The target was a bacterial polymerase beta nucleotidyltransferase domain-containing protein.

Target sequence: MKNGIENRNILLKALKEVMEGEEGVLFAYLYGSYAYGVVHSESDIDVAVYLDPSDMKEYLKKEKKILSALIDKIHTDRIDLRILNVLPLLLQHHVLKEGIPILIKDEQGRIDFETRVMNRFFELKPYLDEYREMLFLRIKAGI

Starting minibinder sequence: RREELRELQEAFLEEEGEYVDEYFDIVDNTEDPADRKERLAEVLSELKGLYEDFYEAVIEILAQ

Structure prediction before any mutation:
């Protein structure tokens, strides 16, 4: 039986083949339990794709097409596919922090996107850290 | 109790994300620097309040 690293590499190759065949995918990431965690039989494969910028109708159309291709290739419907272009900022940051690249067709576009997300996250981080620290200190004091 | 905390966290994360996105909507779409600064301060105040409300709710659940 192959270990988790070899299984992840097999998954990454399959994901890459699907993404290479999909027009308009500029880059994509595998994240969540399959990227860094312990995988259970009930775990979803978390995939985020960054598409050529467009409107929501086109994003939804491409999401359905890509998801269908993923299901056909991998033979499971336990896939959580997200459109990175329109995710909330904190989830975009999570994907970039925890994710493993599947495919990078547009390296400069990926760098620009990552820089924008990281700059915005770090603008807010001091406030979020302060608020979280207040929360933990108050809970500890109440024990 | 565990389920109550999980549901509370899910609601918190959704609202947190909405305020964070609103923050950057203001950054992107408010041209007057003074108006932008004031509106950003308002969003940060609301975000702080969200954390305070979450803290209080967590303590109430843990005290049960």
């Amino acid at each position: 039986m192959k270990n988790g690293i070899e299984n992840r590499n097999i998954l990454l190759k399959a994901l890459k083949e699907v993404m290479e065949g999909e027009e308009g995918v500029l880059f994509a990431y595998l994240y969540g339990s399959y990227a860094y965690g312990v995988v259970h039989s009930e775990s979803d494969i978390d995939v985020a794709v960054y598409l050529d910028p467009s409107d929501m109708k086109e994003y939804l159309k491409k999401e359905k097409k890509i998801l269908s291709a993923l299901i056909d290739k991998i033979h499971t419907d336990r896939i959580d596919l997200r459109i990175l272009n329109v995710l909330p900022l904190l989830l975009q940051h999570h994907v970039l922090k925890e994710g493993i690249p599947i495919l990078i067709k547009d390296e400069q576009g990926r760098i620009d996107f990552e820089t924008r997300v990281m700059n915005r996250f770090f603008e807010l981080k001091p406030y979020l850290d302060e608020y979280r620290e207040m929360l933990f200190l108050r809970i500890k004091a109440g024990i | 109790r565990r389920e109550e905390l999980r549901e509370l966290q899910e609601a918190f994360l959704e609202e947190e994300g909405e305020y964070v996105d609103e923050y950057f909507d203001i950054v992107d779409n408010t041209e007057d620097p003074a108006d932008r600064k004031e509106r950003l301060a308002e969003v940060l105040s609301e975000l702080k309040g969200l954390y305070e409300d979450f803290y209080e709710a967590v303590i109430e659940i843990l005290a049960q």

All structures and binding outcomes here were computed rather than measured.

The first step was E16D, in the binder's first helix, where Glu16 lay against the target's Leu90 and formed a salt bridge with its Arg132. There was reason to expect that the mutation made binding much weaker, and it was dropped. Asp16 still touched Leu90 but lost the salt bridge, and the binder shifted, with its Asp21 losing hold of the target's Pro88 and Leu89. Aspartate has the same charge but is one methylene shorter, so reach probably mattered here.

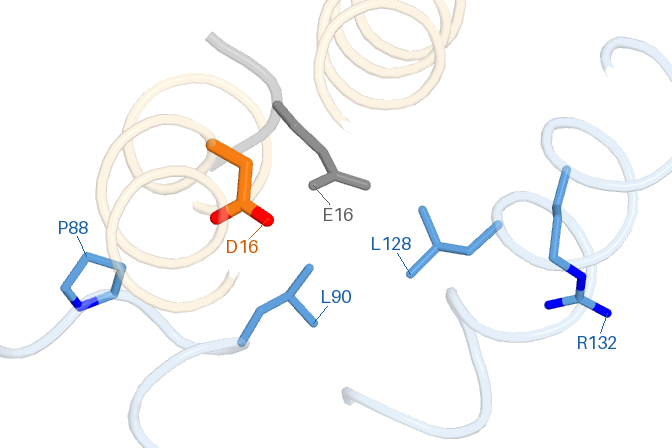
E16D, with the old side chain in gray, the new one in orange, and the target's Pro88, Leu90, Leu128 and Arg132 in blue. Throughout, dashed lines are the polar contacts of just the one model drawn; the text goes by what most predictions agree on, which may be fewer bonds.

E16W replaced the same glutamate, the partner of the target's Leu90 and Arg132, with a large aromatic residue. The binder bearing it was predicted to stick far worse than the starting design. No reliable binding arrangement emerged. Together with E16D, this suggested that the position needed both a negative charge and enough length to bring it to the arginine.

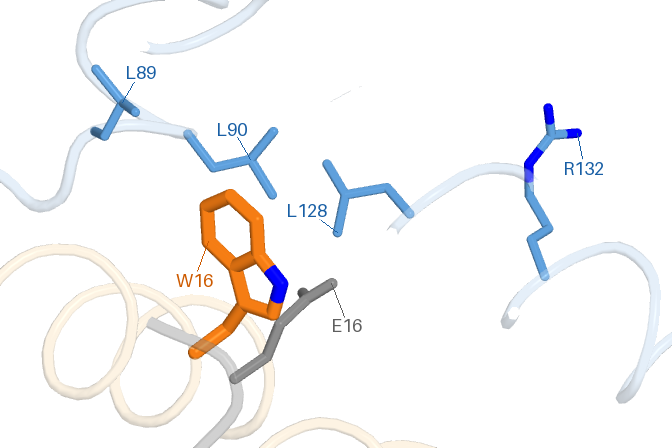
E16W beside the target's Leu89, Leu90, Leu128 and Arg132.

V20F enlarged the binder's Val20, which nestled among the target's Leu89, Leu90 and Leu124. Our calculations indicated that it strongly disfavored complex formation relative to the starting design. The binder could no longer be placed with confidence. Although phenylalanine is hydrophobic too, the space among these leucines was probably too small for its ring.

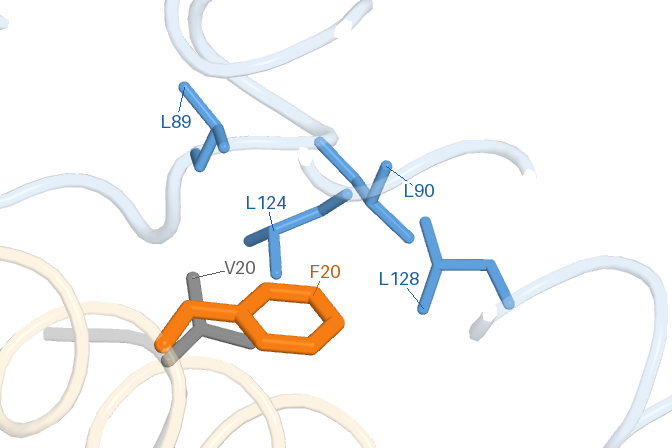
V20F among the target's Leu89, Leu90, Leu124 and Leu128.

V20W/F24W changed that leucine-facing valine along with the binder's Phe24, which sat one turn away against the target's Leu89, Arg120, Glu123 and Leu124. In the predictions, the pair appeared to compromise binding severely, leaving the starting design as the best so far. There was no dependable model of the new contacts. Crowding was a plausible cause, as with V20F, but the effects of the two tryptophans could not be separated.

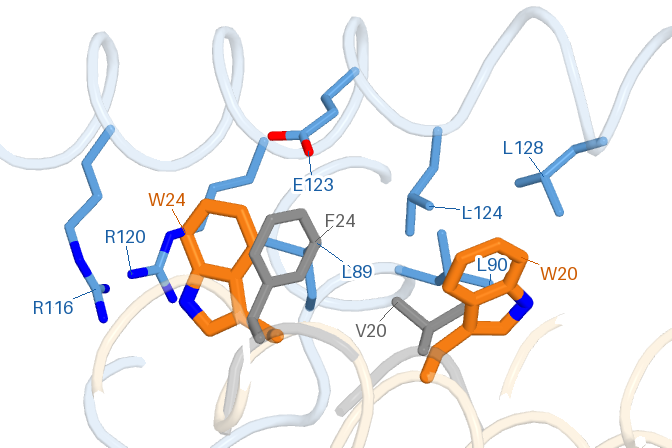
V20W/F24W laid onto the earlier design's pose, near target residues including Leu89, Leu90, Arg120 and Leu124.

G17D/I59M altered a position in each binder helix. Gly17 had no consistent contact with the target, and Ile59 only grazed the target's Ile139. When these mutations were introduced, we saw tighter predicted binding, and the variant became the best design so far. Asp17 now rested on the target's Pro88, while the binder's Asp21 eased away from it and Met59 found no stable partner. The new contact may have helped, as may replacing a flexible glycine within a helix, but neither mutation was tested alone.

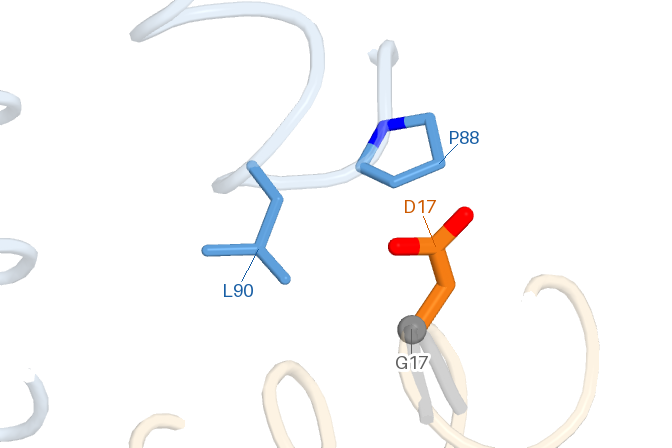
G17D next to the target's Pro88 and Leu90.

On this new background came D21I/F24L. The binder's Asp21 brushed the target's Pro88 and Leu89, while its Phe24 lay against the target's Leu89, Arg120, Glu123 and Leu124. Introducing the pair was predicted to lower binding sharply, and it was not kept. The modelled complex was too uncertain to show new contacts. Leucine may have filled the phenylalanine's space poorly, though losing the polar aspartate could also have contributed.

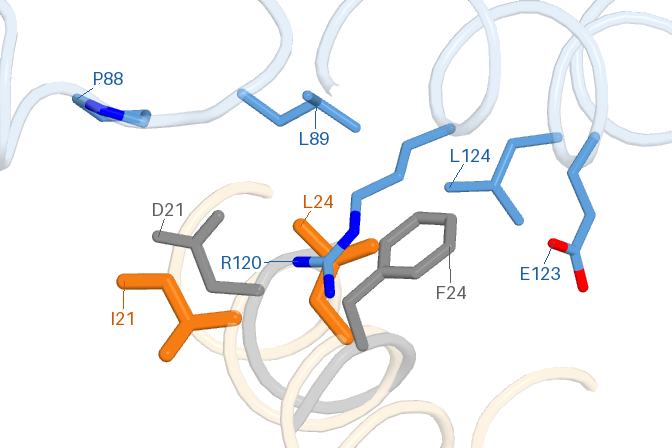
D21I/F24L laid onto the earlier design's pose, with the target's Pro88, Leu89, Arg120, Glu123 and Leu124.

L44E lay in the binder's second helix, where Leu44 leaned on the target's Tyr127 and made a hydrogen bond from its own backbone to the target's Tyr131. The calculations gave reason to expect much weaker binding than with the best design so far, so leucine stayed. The variant had no well-defined placement. A likely explanation was the cost of stripping water from a carboxylate where a hydrophobic side chain had met an aromatic ring.

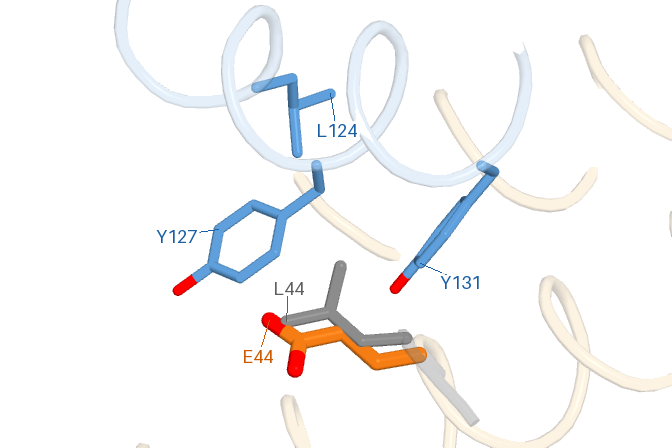
L44E laid onto the earlier design's pose, with the target's Leu124, Tyr127 and Tyr131.

L44A/Y51L shortened the same leucine, the partner of the target's Tyr127, and replaced the binder's Tyr51. That tyrosine touched the target's Leu128, Tyr131, Arg132 and Leu135 and hydrogen-bonded to the arginine. The binder bearing both mutations was modelled as sticking far worse than the best design so far and was set aside. No trustworthy contacts could be read. The pair presumably gave up too much buried surface, along with the tyrosine's hydrogen bond, though each mutation's share was unknown.

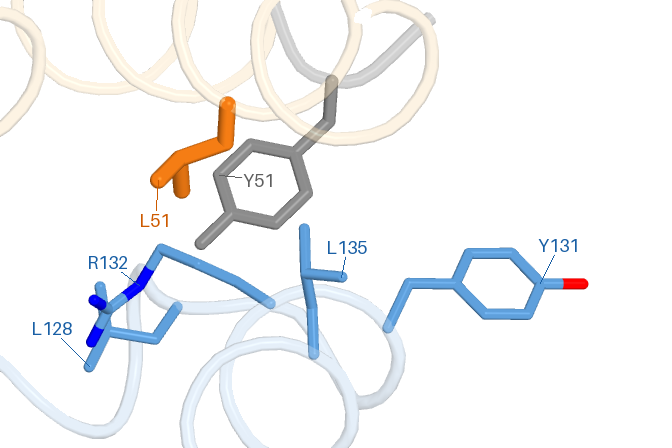
Y51L with the target's Leu128, Tyr131, Arg132 and Leu135.

D28Y/K48W exchanged two charged binder residues for aromatic ones. Asp28 had formed a salt bridge with the target's Arg120, and Lys48 had lain along the target's Tyr131 and Met134. Our calculations indicated that the pair heavily disfavored complex formation, and it was discarded. The binder's position became uncertain. Loss of the salt bridge, added bulk at position 48, or both could have been responsible.

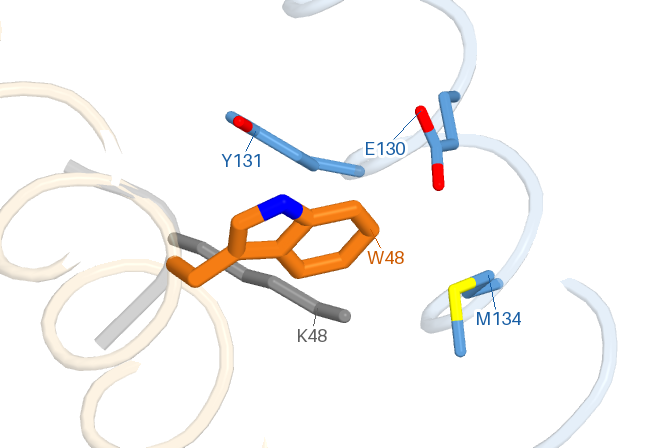
K48W laid onto the earlier design's pose, with the target's Glu130, Tyr131 and Met134.

K48F changed only the lysine that lay along the target's Tyr131 and Met134. As modelled, it appeared to compromise binding badly, and lysine was retained. No convincing complex was obtained. A lysine can pack with its slim, flexible stem while leaving its charged tip in water, something the rigid rings tried at this position probably could not imitate.

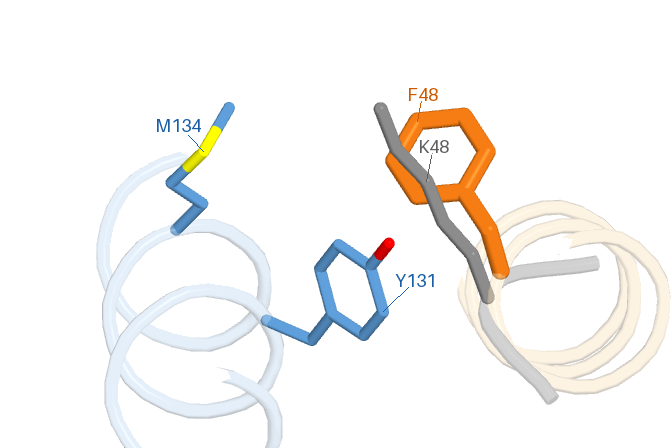
K48F beside the target's Tyr131 and Met134.

Y55A cut the binder's Tyr55, which had contacted the target's Leu135, Arg138 and Ile139, down to a methyl group. With this mutation we saw tighter computed binding, and it joined G17D/I59M in the best design so far. Ala55 touched only Arg138, but its binder neighbors gained contacts: Phe54 settled against Leu135, Glu56 formed a salt bridge with Arg138, and Val58 met Ile139. The bulky tyrosine may have been holding this stretch of the second helix away from the target.

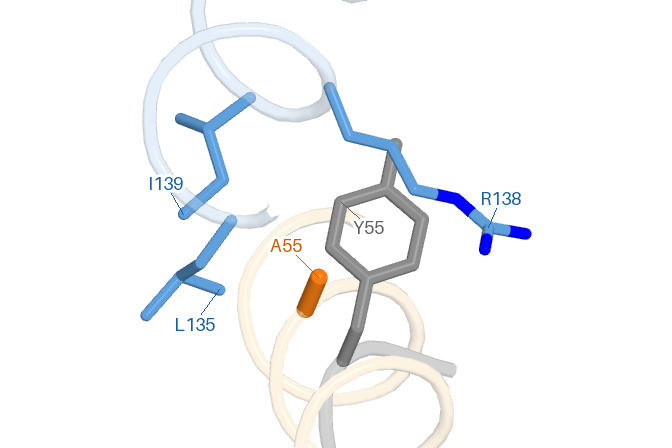
Y55A with the target's Leu135, Arg138 and Ile139.

D28N, made on that triple mutant, swapped the aspartate paired with the target's Arg120 for a neutral amide. Introducing it was expected to lower binding greatly, and it was not carried forward. The prediction settled on no clear binding mode. Because asparagine is nearly the same size and shape as aspartate, the lost charge was the likely cause, which also fitted the result for D28Y/K48W.

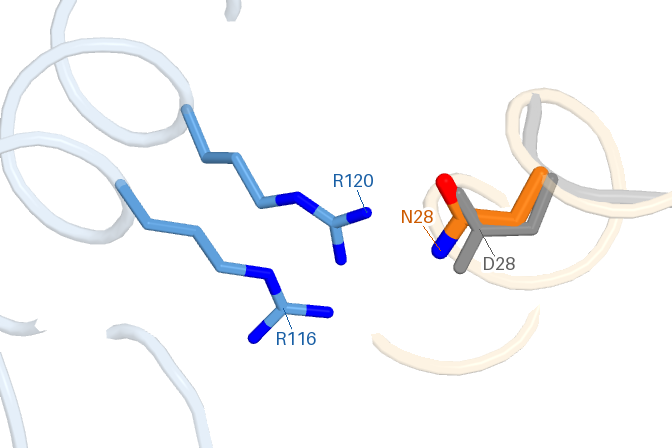
D28N laid onto the earlier design's pose, with the target's Arg116 and Arg120.

L40K put a positive charge in the binder's second helix, where Leu40 had made no lasting contact with the target. There was reason to expect binding to be neither appreciably stronger nor weaker, so the best design so far stood. Lys40 formed a salt bridge with the target's Glu123, while the binder's Met59 lost a contact it had by then made with the target's Arg138. These changes may have offset each other, or the new bridge may have been worth little in competition with water.

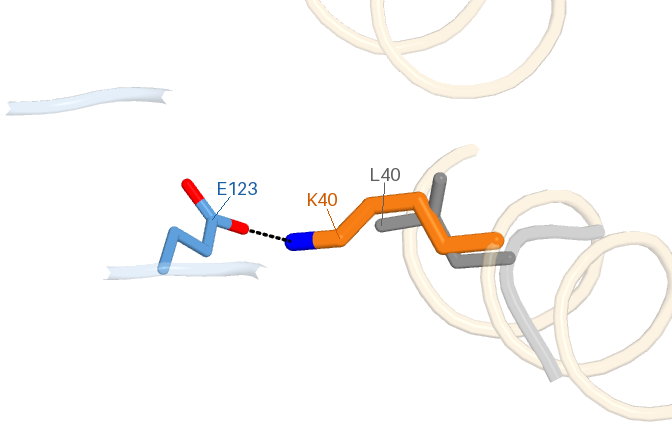
L40K and the target's Glu123.

E10A/E52D changed two binder glutamates. Glu10 had no regular partner on the target, whereas Glu52 rested on the target's Met134. Our calculations indicated that the pair was roughly neutral toward complex formation, and it was not adopted. Ala10 stayed out of the interface, and Asp52 traded the Met134 contact for a salt bridge with the target's Arg138, apparently an exchange of similar value.

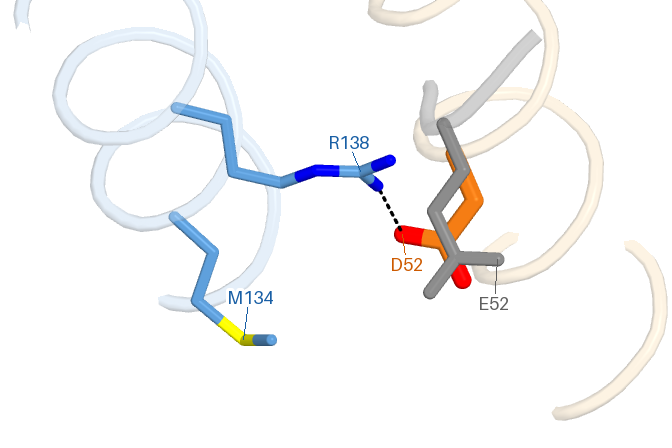
E52D with the target's Met134 and Arg138.

F54A removed the ring of the binder's Phe54, which lay against the target's Leu135. The binder bearing it was predicted to stick about as well as the best design so far, which remained unchanged. Ala54 only skimmed Leu135, but the neighboring Ala55 now pressed against that leucine. This may have compensated, or the ring may have contributed little to begin with.

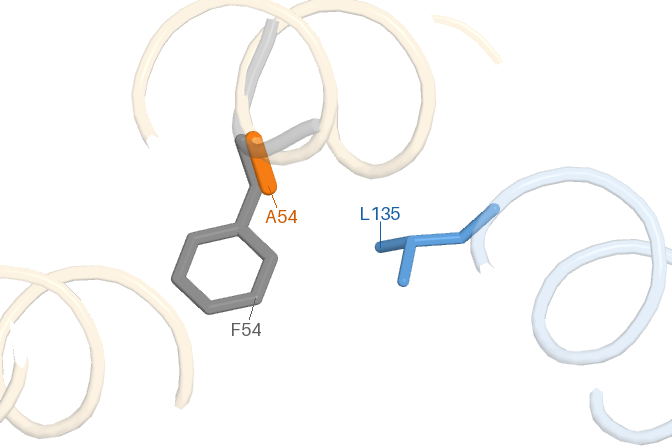
F54A beside the target's Leu135.

L47Y/E52V altered the binder's Leu47, which touched the target's Tyr131, and its Glu52, which touched the target's Met134. In the predictions, the pair appeared to weaken binding drastically, and it was dropped. The structure was too doubtful to explain why. Tyrosine may have crowded the interface, or valine, a poor helix former, may have unsettled the second helix, but neither was tested separately.

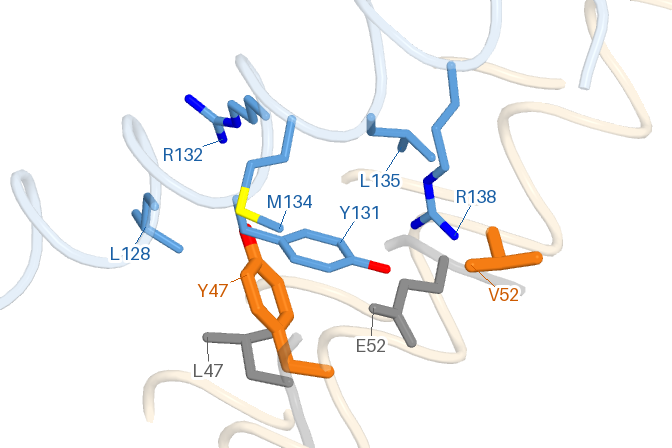
L47Y/E52V with the target's Leu128, Tyr131, Arg132, Met134, Leu135 and Arg138.

Q9L placed a hydrophobic side chain early in the binder's first helix, where Gln9 had no persistent contact with the target. With it we saw essentially steady predicted binding, and glutamine was kept. Leu9 did not engage the target either, which probably explained why the change mattered so little.

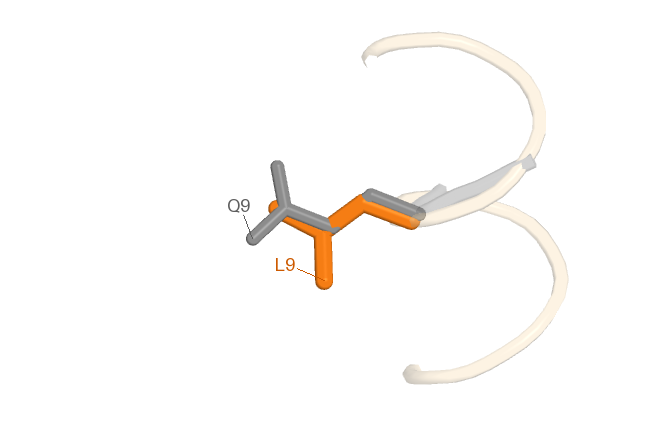
Q9L, with no target residue close enough to be drawn.

The best design overall was G17D/Y55A/I59M, which had a confidently modelled interface and was predicted to bind better than the starting design.

Final sequence: RREELRELQEAFLEEEDEYVDEYFDIVDNTEDPADRKERLAEVLSELKGLYEDFAEAVMEILAQ

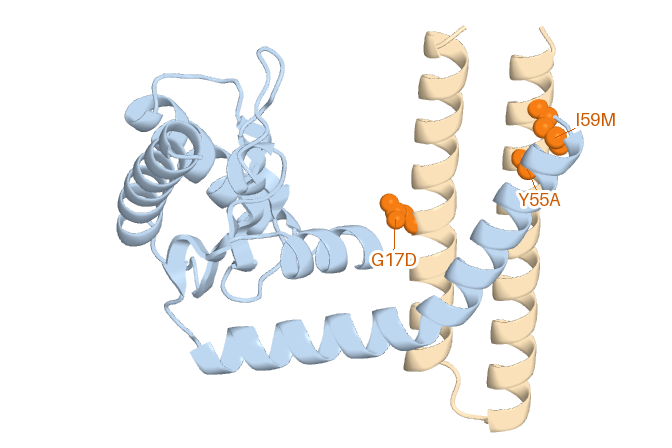
The whole final complex, with the target in pale blue, the binder in pale orange and the G17D/Y55A/I59M side chains as orange spheres.

Against this target, the predictions favored a closely fitted hydrophobic face flanked by acidic residues. On the binder's first helix, that meant a compact Val20 among the target's Leu89, Leu90 and Leu124, a full-length glutamate at 16 for the target's Arg132, and a negative charge at 28 for its Arg120. On the second helix, it meant a hydrophobic Leu44 against the target's Tyr127 and a flexible Lys48 along its Tyr131 and Met134. The binder's Phe24, Leu47 and Tyr51 also looked worth keeping, although they were only mutated in pairs. A small residue at 55 was preferred, apparently letting nearby binder residues reach the target's Leu135, Arg138 and Ile139, while Asp17 and Met59 were supported only as a pair.

The predictions disfavored aromatic rings at binder positions 16, 20 and 48, a shorter acid at 16, a neutral residue at 28 and an acid at 44. Variants with new salt bridges from positions 40 or 52, or with changes away from the interface at 9 or 10, brought no clear predicted gain.